# Fitting a helical minibinder to an HxlR-type protein

The site on this HTH hxlR-type domain-containing protein poses a mixed chemical problem. Its helices expose leucine, valine and methionine side chains among charged ones, so a binder must cover nonpolar surface while giving nearby charges either a partner or access to water. The binder here is a 68-residue miniprotein that meets the site with two helices. All structures and binding effects described are computed, not measured.

Target sequence: MLDDTAKPECTPQRLEQTRLVLDQIANKWSIMIMTRLADGPVRFNELRRLLGNITHKSLTEALRRLERHKLIRREVICSSPVAVQYEVTDLGRTLETPVTALVRWAEDHAGEMLDVQSSEEVEG

Starting binder sequence: SMTTEEDIERVRLFIRYLRNRGRFSRNDYLDAKRRGLRGEARVTLYLFALLLLLKAEYQEALARLEAQ

In silico complex, binder last:
């Protein structure tokens, strides 16, 4: 568990900020986009192809959220015809290590976590 | 006190939110795994684990508030 001296603050504003971050950044499309950008800049249509089932609207909205939070940036590469690409910022790169560590932990414990959750859902 | 009782209720609601988000992430993981979508499965498993970890932290915080 986390260090006891770093326990979360329970004020209404802190809880709302945490919910906002979880809704805006810690979600499926945001993390998948960041993962696809890890190896270098990618154009919009290539990102959509790589992500598969994402709609144009959902990808546009996810990219705008990530850009607003300074985790990626949008670059114009050509003006005729207009071509744009997206790449991870230095700030966005700081997430790689903690995300990788938690993914590895979750993969090691997936069976246990999934079994507990399934039992709770069946009883309800 | 009323302030402590209000804090207890706020934390209870937040735990419910985390549990609901966790359920979605777990279902997304199982669906992605079934479909062989390895990238999506990895990300949704990460989100499930993150939400479980946060839920555990706030459940401990709730227990301390209730013991007061």

Each round makes one or more substitutions in the incumbent, the best binder so far, and compares the variant with it.

## Aromatic and charged contacts of both helices

Round 1 changes phenylalanine 48 to lysine, and the predicted loss is large. From helix 2, the phenylalanine rests against target Met113, Leu114 and Gln117, whereas the variant cannot be placed reliably. A charged amine is probably a poor replacement for a ring on this largely nonpolar patch.

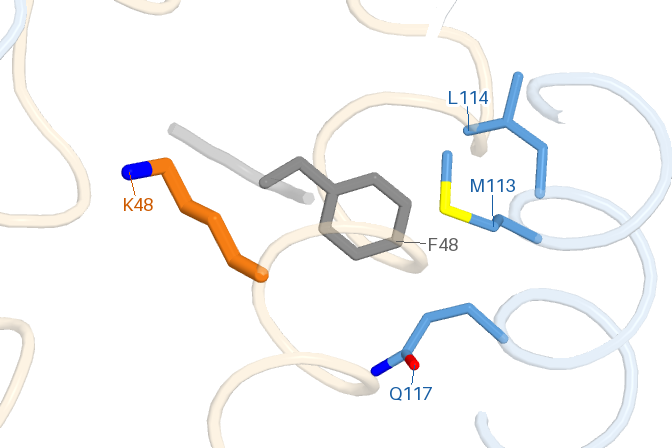
Phenylalanine 48 to lysine, overlaid on the earlier pose, with the old side chain gray, the new one orange, and target Met113, Leu114 and Gln117 blue. The close-ups each come from a single predicted structure, whose polar contacts are dashed; the text follows the consensus of the predictions, so the two can differ.

Round 2 combines phenylalanine 14 to methionine with arginine 26 to threonine, both in helix 1. Predicted binding is sharply reduced. Binder Phe14 normally covers target Leu15, Thr18 and Arg19, while Arg26 lies along target Leu114 and Gln117, hydrogen-bonds to Ser118 and forms a salt bridge with Glu121. The variant has no dependable pose, and either substitution could be responsible.

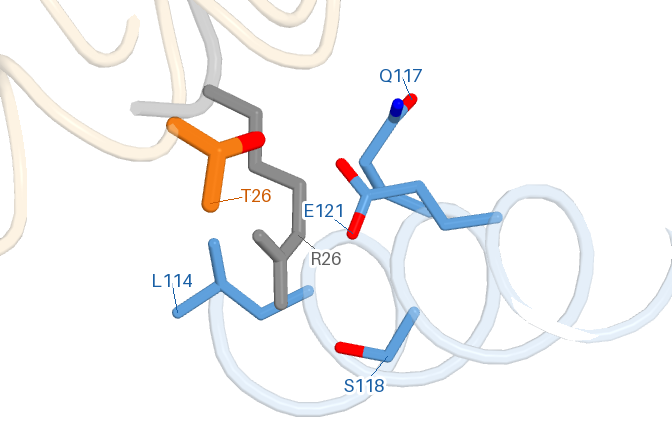
Arginine 26 to threonine beside target Leu114, Gln117, Ser118 and Glu121.

With tyrosine 17 to glutamine and arginine 26 to alanine, round 3 ranks far worse. In the incumbent, Tyr17 of helix 1 leans on target Arg19 and hydrogen-bonds to Asp23. The new contacts are uncertain, but glutamine lacks the ring's flat surface, and alanine has neither the reach nor the charge of arginine.

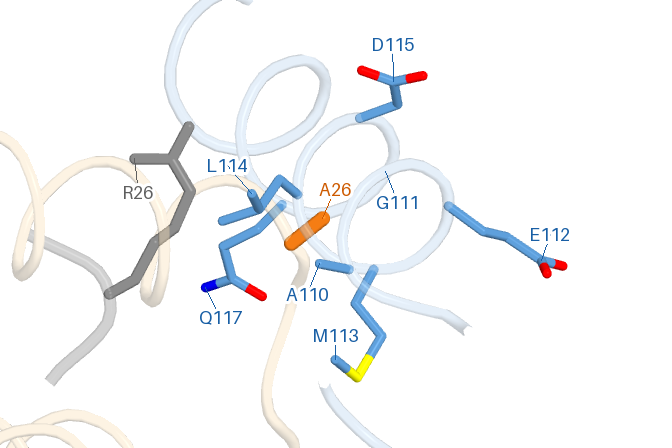
Arginine 26 to alanine, overlaid on the earlier pose near target Met113, Leu114 and Gln117.

Round 4 takes arginine 21 to histidine and glutamate 57 to valine, giving a predicted loss. Binder Arg21 hydrogen-bonds to the target backbone at Leu22 and Ala26 and pairs with Asp23, while Glu57 only grazes target Pro8. Histidine, shorter and mostly neutral, is unlikely to reproduce the arginine's network, though no trustworthy pose is available to confirm this.

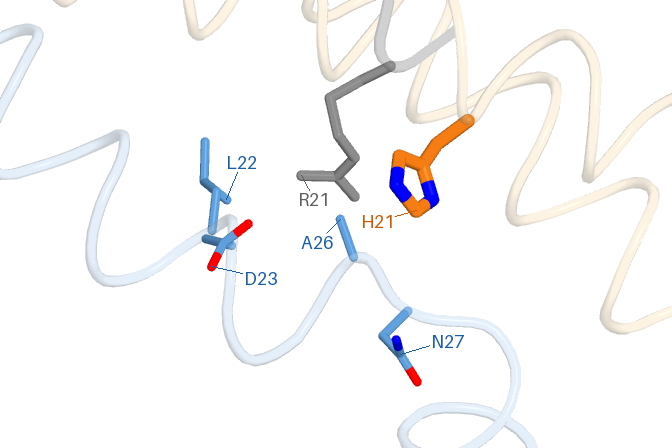
Arginine 21 to histidine near target Leu22, Asp23, Ala26 and Asn27.

Changing arginine 38 to serine in round 5 leaves predicted binding essentially unchanged. Neither side chain at this helix 2 position keeps a contact with the target, which plausibly explains the indifference. The starting design remains the incumbent.

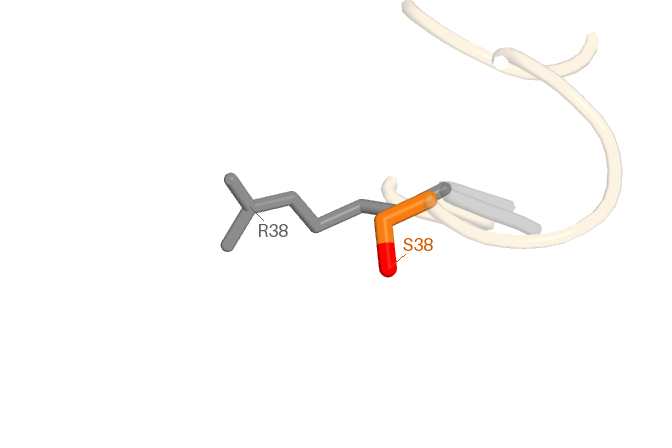
Arginine 38 to serine, with no target residue near enough to draw.

In round 6, tyrosine 17 to tryptophan is predicted to diminish binding. The substitution keeps an aromatic ring but enlarges it and removes the hydroxyl, and the binder's placement becomes uncertain. The space beside target Arg19 and Asp23 appears to suit the shape and hydrogen bonding of tyrosine in particular.

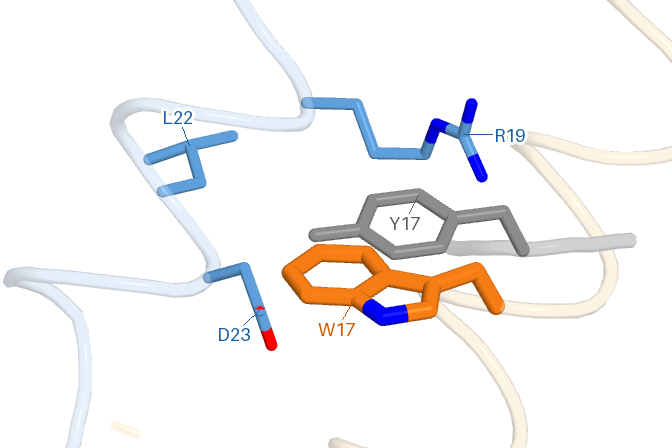
Tyrosine 17 to tryptophan beside target Arg19, Leu22 and Asp23.

Round 7 pairs leucine 18 to arginine with arginine 26 to lysine, and the modelled interface deteriorates severely. Binder Leu18 lightly touches target Leu22 in the incumbent, and the variant yields no reliable geometry. A new charge near that target leucine may be costly, or lysine may fail to replace arginine's branched hydrogen-bonding group. Every substitution of binder Arg26 so far accompanies a large predicted loss, but none is tested alone.

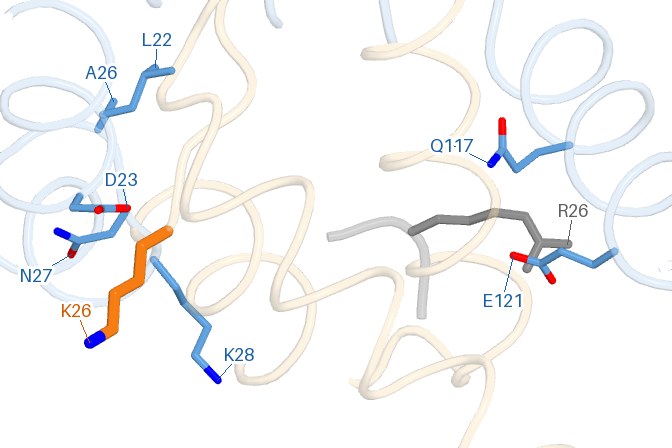
Arginine 26 to lysine, overlaid on the earlier pose, with target residues including Gln117 and Glu121.

## The far end of helix 2 and the target's N-terminal region

Round 8 introduces leucine 51 to phenylalanine and arginine 64 to aspartate, for a large predicted gain. Where Leu51 scarcely reaches target Leu22, Phe51 packs against it. Binder Arg64 sits near the like charge of target Lys7, which Asp64 just brushes. Elsewhere, binder Tyr17 and Glu57 gain packing on target Asp23 and Pro8 respectively, while Phe48 loses target Gln117. Fuller nonpolar packing and relief of repulsion are both plausible causes. The variant becomes the incumbent.

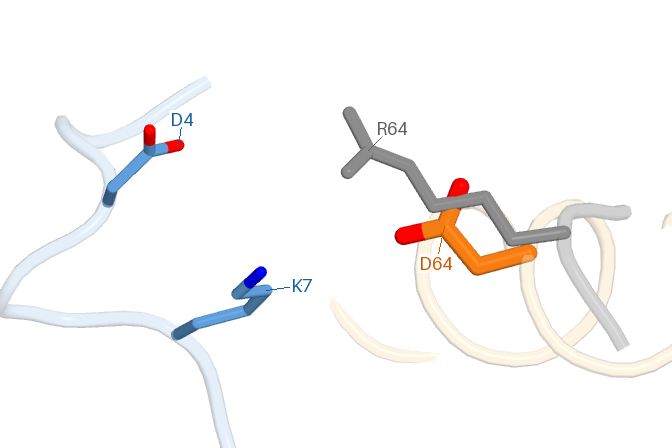
Arginine 64 to aspartate near target Asp4 and Lys7.

Round 9, tyrosine 17 to glutamate with tyrosine 58 to phenylalanine, ranks worse. Glu17 forms a salt bridge with target Arg19 but gives up the tyrosine's packing and its hydrogen bond to Asp23. The ring at binder position 58 keeps target Leu15 while shifting from Pro8 and Cys10 to Arg14 and Thr18. Some packing is gained elsewhere, but helix 1 loses contact with target Pro12 and Cys10, along with a hydrogen bond to the Leu22 backbone. The new ion pair apparently cannot offset these changes.

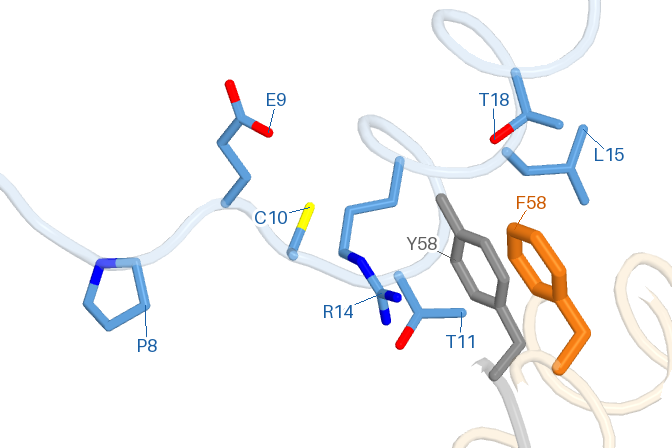
Tyrosine 58 to phenylalanine among target Pro8, Cys10, Arg14, Leu15 and Thr18.

## The central face of helix 2

Threonine 44 to glutamate and tyrosine 46 to phenylalanine make up round 10, which ranks about level with the incumbent and is not kept. Either residue at position 44 only skims target Lys28. Phe46 meets target Ile31, Val99, Leu102 and Val103 just as tyrosine does, suggesting that the hydroxyl adds little in this nonpolar patch.

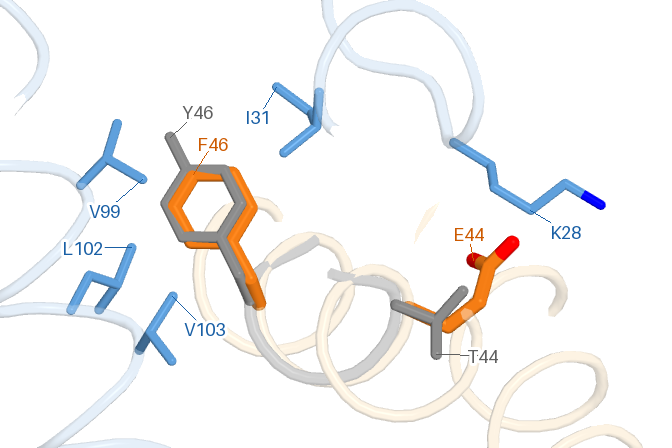
Tyrosine 46 to phenylalanine and threonine 44 to glutamate, with target Lys28, Ile31, Val99, Leu102 and Val103.

Round 11 converts arginine 42 to asparagine and leucine 50 to isoleucine. Predicted binding is greatly reduced. Arg42 lies against target Val103 and forms a salt bridge with Glu107, whereas Asn42 touches and hydrogen-bonds to Glu107 alone. Both residues at position 50 contact target Leu102. The lost charge pair is the more visible explanation, although isoleucine's branching near the backbone could also disturb the helix.

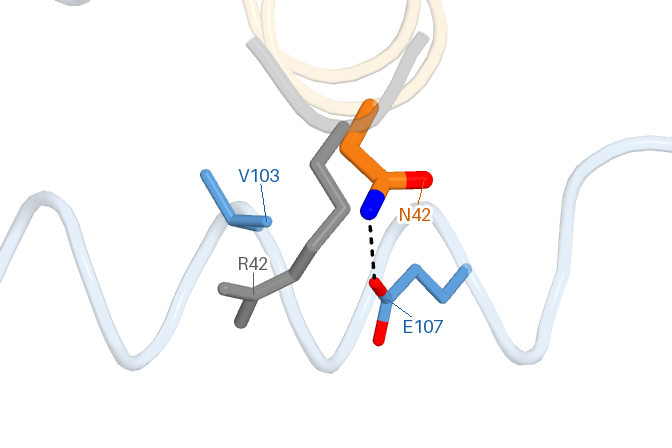
Arginine 42 to asparagine beside target Val103 and Glu107.

In round 12, tyrosine 46 to alanine is predicted to boost binding. Alanine retains target Leu102 and Val103 but no longer reaches Ile31 or Val99, so the contacts alone do not explain the result. One reading, consistent with the similar behaviour of tyrosine and phenylalanine, is that either ring crowds the site while a methyl group lets the helix settle. Ala46 is carried forward.

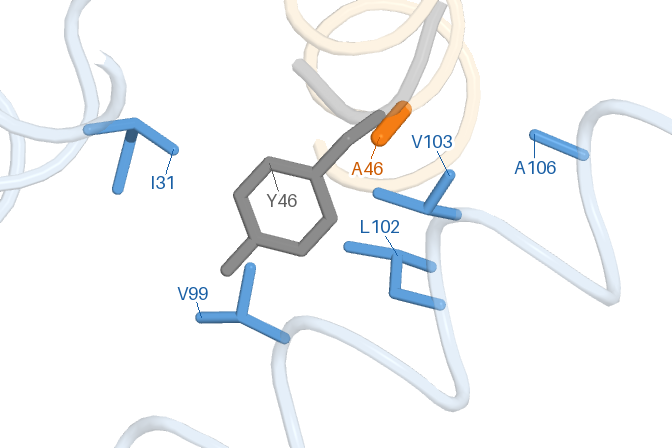
Tyrosine 46 to alanine among target Ile31, Val99, Leu102, Val103 and Ala106.

## The charged rim

Round 13 changes aspartate 28 to glutamate and aspartate 64 to arginine, and the modelled interface improves. Binder Asp28 in helix 1 has no lasting partner, but glutamate, one methylene longer, forms a salt bridge with target Lys28. Arg64 restores the starting residue and its like charge near target Lys7. The new bridge is the likelier benefit, which would also point to Phe51 in round 8, though neither is isolated. Both substitutions enter the incumbent.

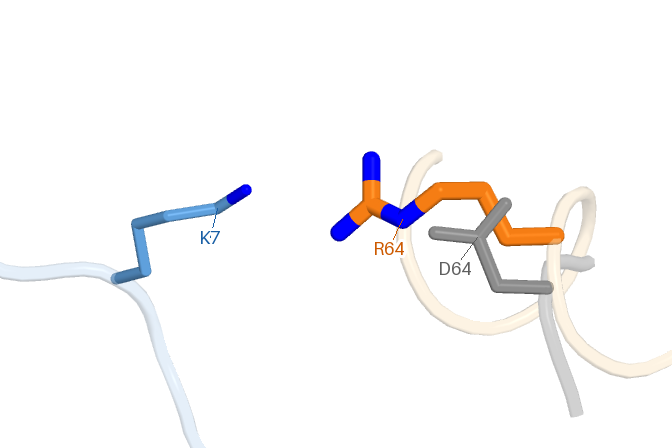
Aspartate 64 to arginine beside target Lys7.

After arginine 35 to glutamate in round 14, predicted binding is about the same, and the incumbent stands. A marginal contact from helix 1 to target Asn53 disappears, as does the packing of binder Tyr58 on target Pro8. Tolerance of a charge reversal suggests that position 35 contributes little.

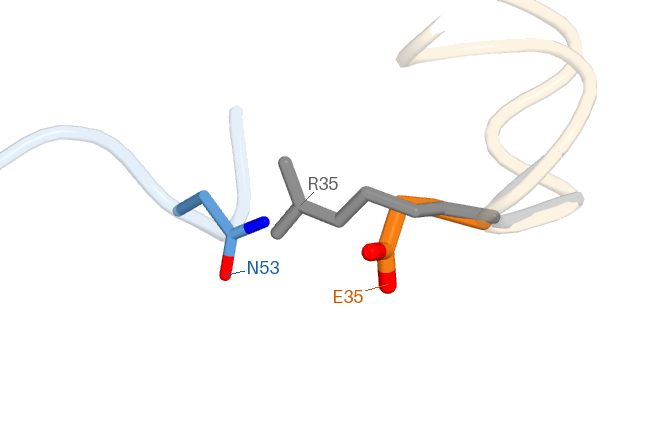
Arginine 35 to glutamate near target Asn53.

Round 15 tests arginine 35 to alanine with glutamate 40 to alanine and gives neither a clear predicted gain nor a loss. Ala35 makes no stable contact. Ala40 in helix 2 still meets target Met32 but loses the packing and salt bridge with Lys28. That bridge seems dispensable, perhaps because binder Glu28 can pair with the same lysine. Neither substitution is retained.

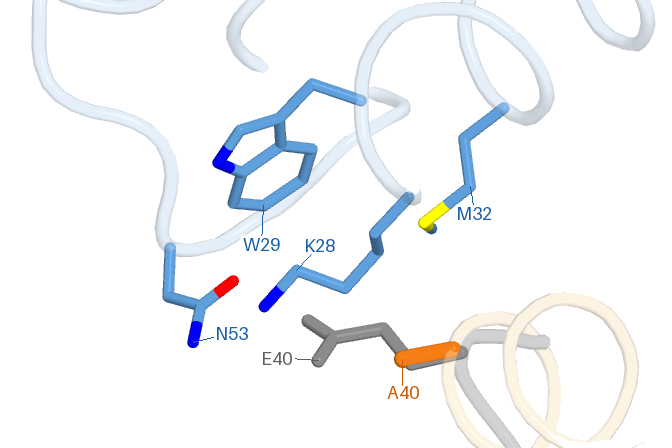
Glutamate 40 to alanine with target Lys28, Trp29, Met32 and Asn53.

## Nonpolar contacts along helix 2

Round 16 joins phenylalanine 48 to tyrosine with leucine 53 to lysine, leaving predicted binding effectively unchanged and the incumbent in place. Tyr48 keeps target Met113 and Leu114, though not Gln117, and Lys53 gives up the leucine's contact with target Trp105. The preserved ring probably does most of phenylalanine's work, and the Trp105 contact from position 53 appears optional.

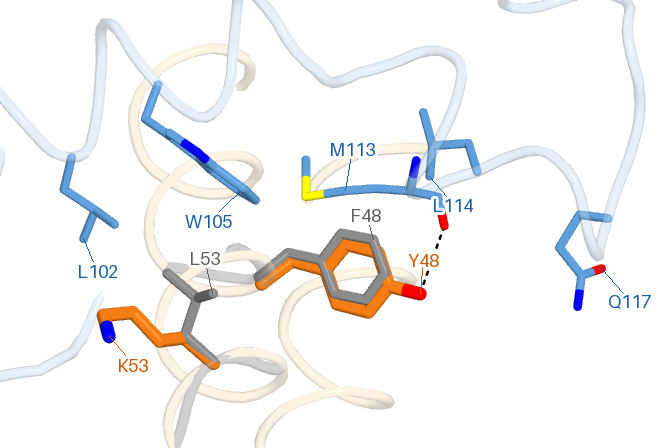
Phenylalanine 48 to tyrosine and leucine 53 to lysine, with target Trp105, Met113, Leu114 and Gln117.

Arginine 35 to asparagine and leucine 50 to tyrosine, in round 17, produce a predicted loss. Asn35 has no persistent partner. Leu50 sits loosely by target Leu22, Ala26 and Leu102, whereas Tyr50 presses on Leu22 and Leu102, and binder Leu54 loses its own contact with Leu22. Given the tolerance at position 35, crowding by the tyrosine is the likelier cause.

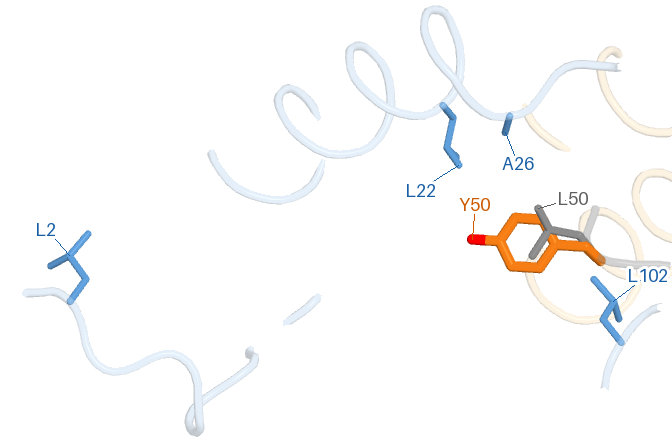
Leucine 50 to tyrosine near target Leu22, Ala26 and Leu102.

Round 18 changes threonine 44 to isoleucine and leucine 45 to valine, and the variant ranks far worse. In the incumbent, Thr44 rests on target Lys28, and Leu45 fits against target Ala106, Ala110 and Met113. No convincing bound arrangement emerges for the variant. Valine may be too short for the hollow over those alanines, or isoleucine may sit poorly beside the lysine.

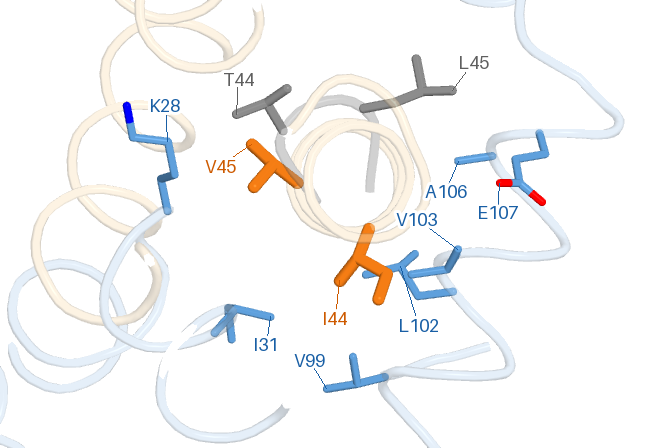
Leucine 45 to valine and threonine 44 to isoleucine, overlaid on the earlier pose near target Lys28, Val103, Ala106 and Glu107.

Round 19 combines arginine 35 to glutamine with phenylalanine 48 to tyrosine, and predicted binding holds steady. Gln35 stays free of lasting contacts. Tyr48 preserves the ring's packing and this time hydrogen-bonds to target Gln117 and to the backbone at Met113 and Gln117, while binder Arg64 is no longer close to target Lys7. The added bonds may merely repay the cost of taking the hydroxyl out of water. The incumbent is retained.

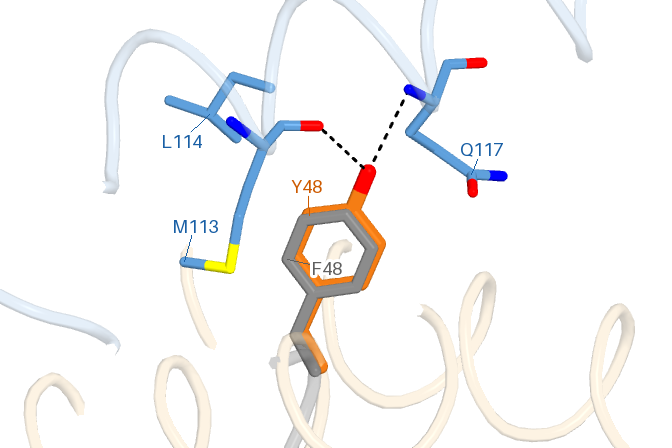
Phenylalanine 48 to tyrosine beside target Met113, Leu114 and Gln117.

## The interface as a whole

The best design overall comes from round 13 and ranks far better than the start in predicted binding. It differs by aspartate 28 to glutamate, tyrosine 46 to alanine and leucine 51 to phenylalanine.

Final binder sequence: SMTTEEDIERVRLFIRYLRNRGRFSRNEYLDAKRRGLRGEARVTLALFALFLLLKAEYQEALARLEAQ

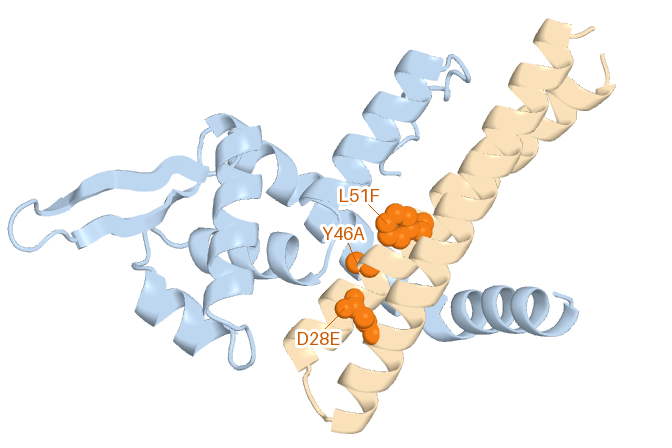
The final complex, with the target pale blue, the binder pale orange and side chains that differ from the start as orange spheres.

For this target, the predictions favor a nonpolar face on helix 2 with side chains sized to their surroundings. That means alanine at binder position 46 against target Leu102 and Val103, and an aromatic ring at 48 over target Met113 and Leu114. Paired substitutions also support, less directly, leucine at 45 and 50 and phenylalanine at 51 against target Leu22.

Around that face, the predictions favor binder Tyr17 beside target Arg19 and Asp23. Again on paired evidence, they favor Phe14 over target Leu15 and long charged side chains that reach their partners: binder Arg21 to target Asp23, Arg26 to target Ser118, Glu28 to target Lys28 and Arg42 to target Glu107. Binder positions 35, 38, 40 and 53 tolerate the replacements tried. The computed rankings argue against lysine at 48, a ring at 46 or 50, tryptophan at 17, and shortening Leu45 or the arginines at 21, 26 and 42.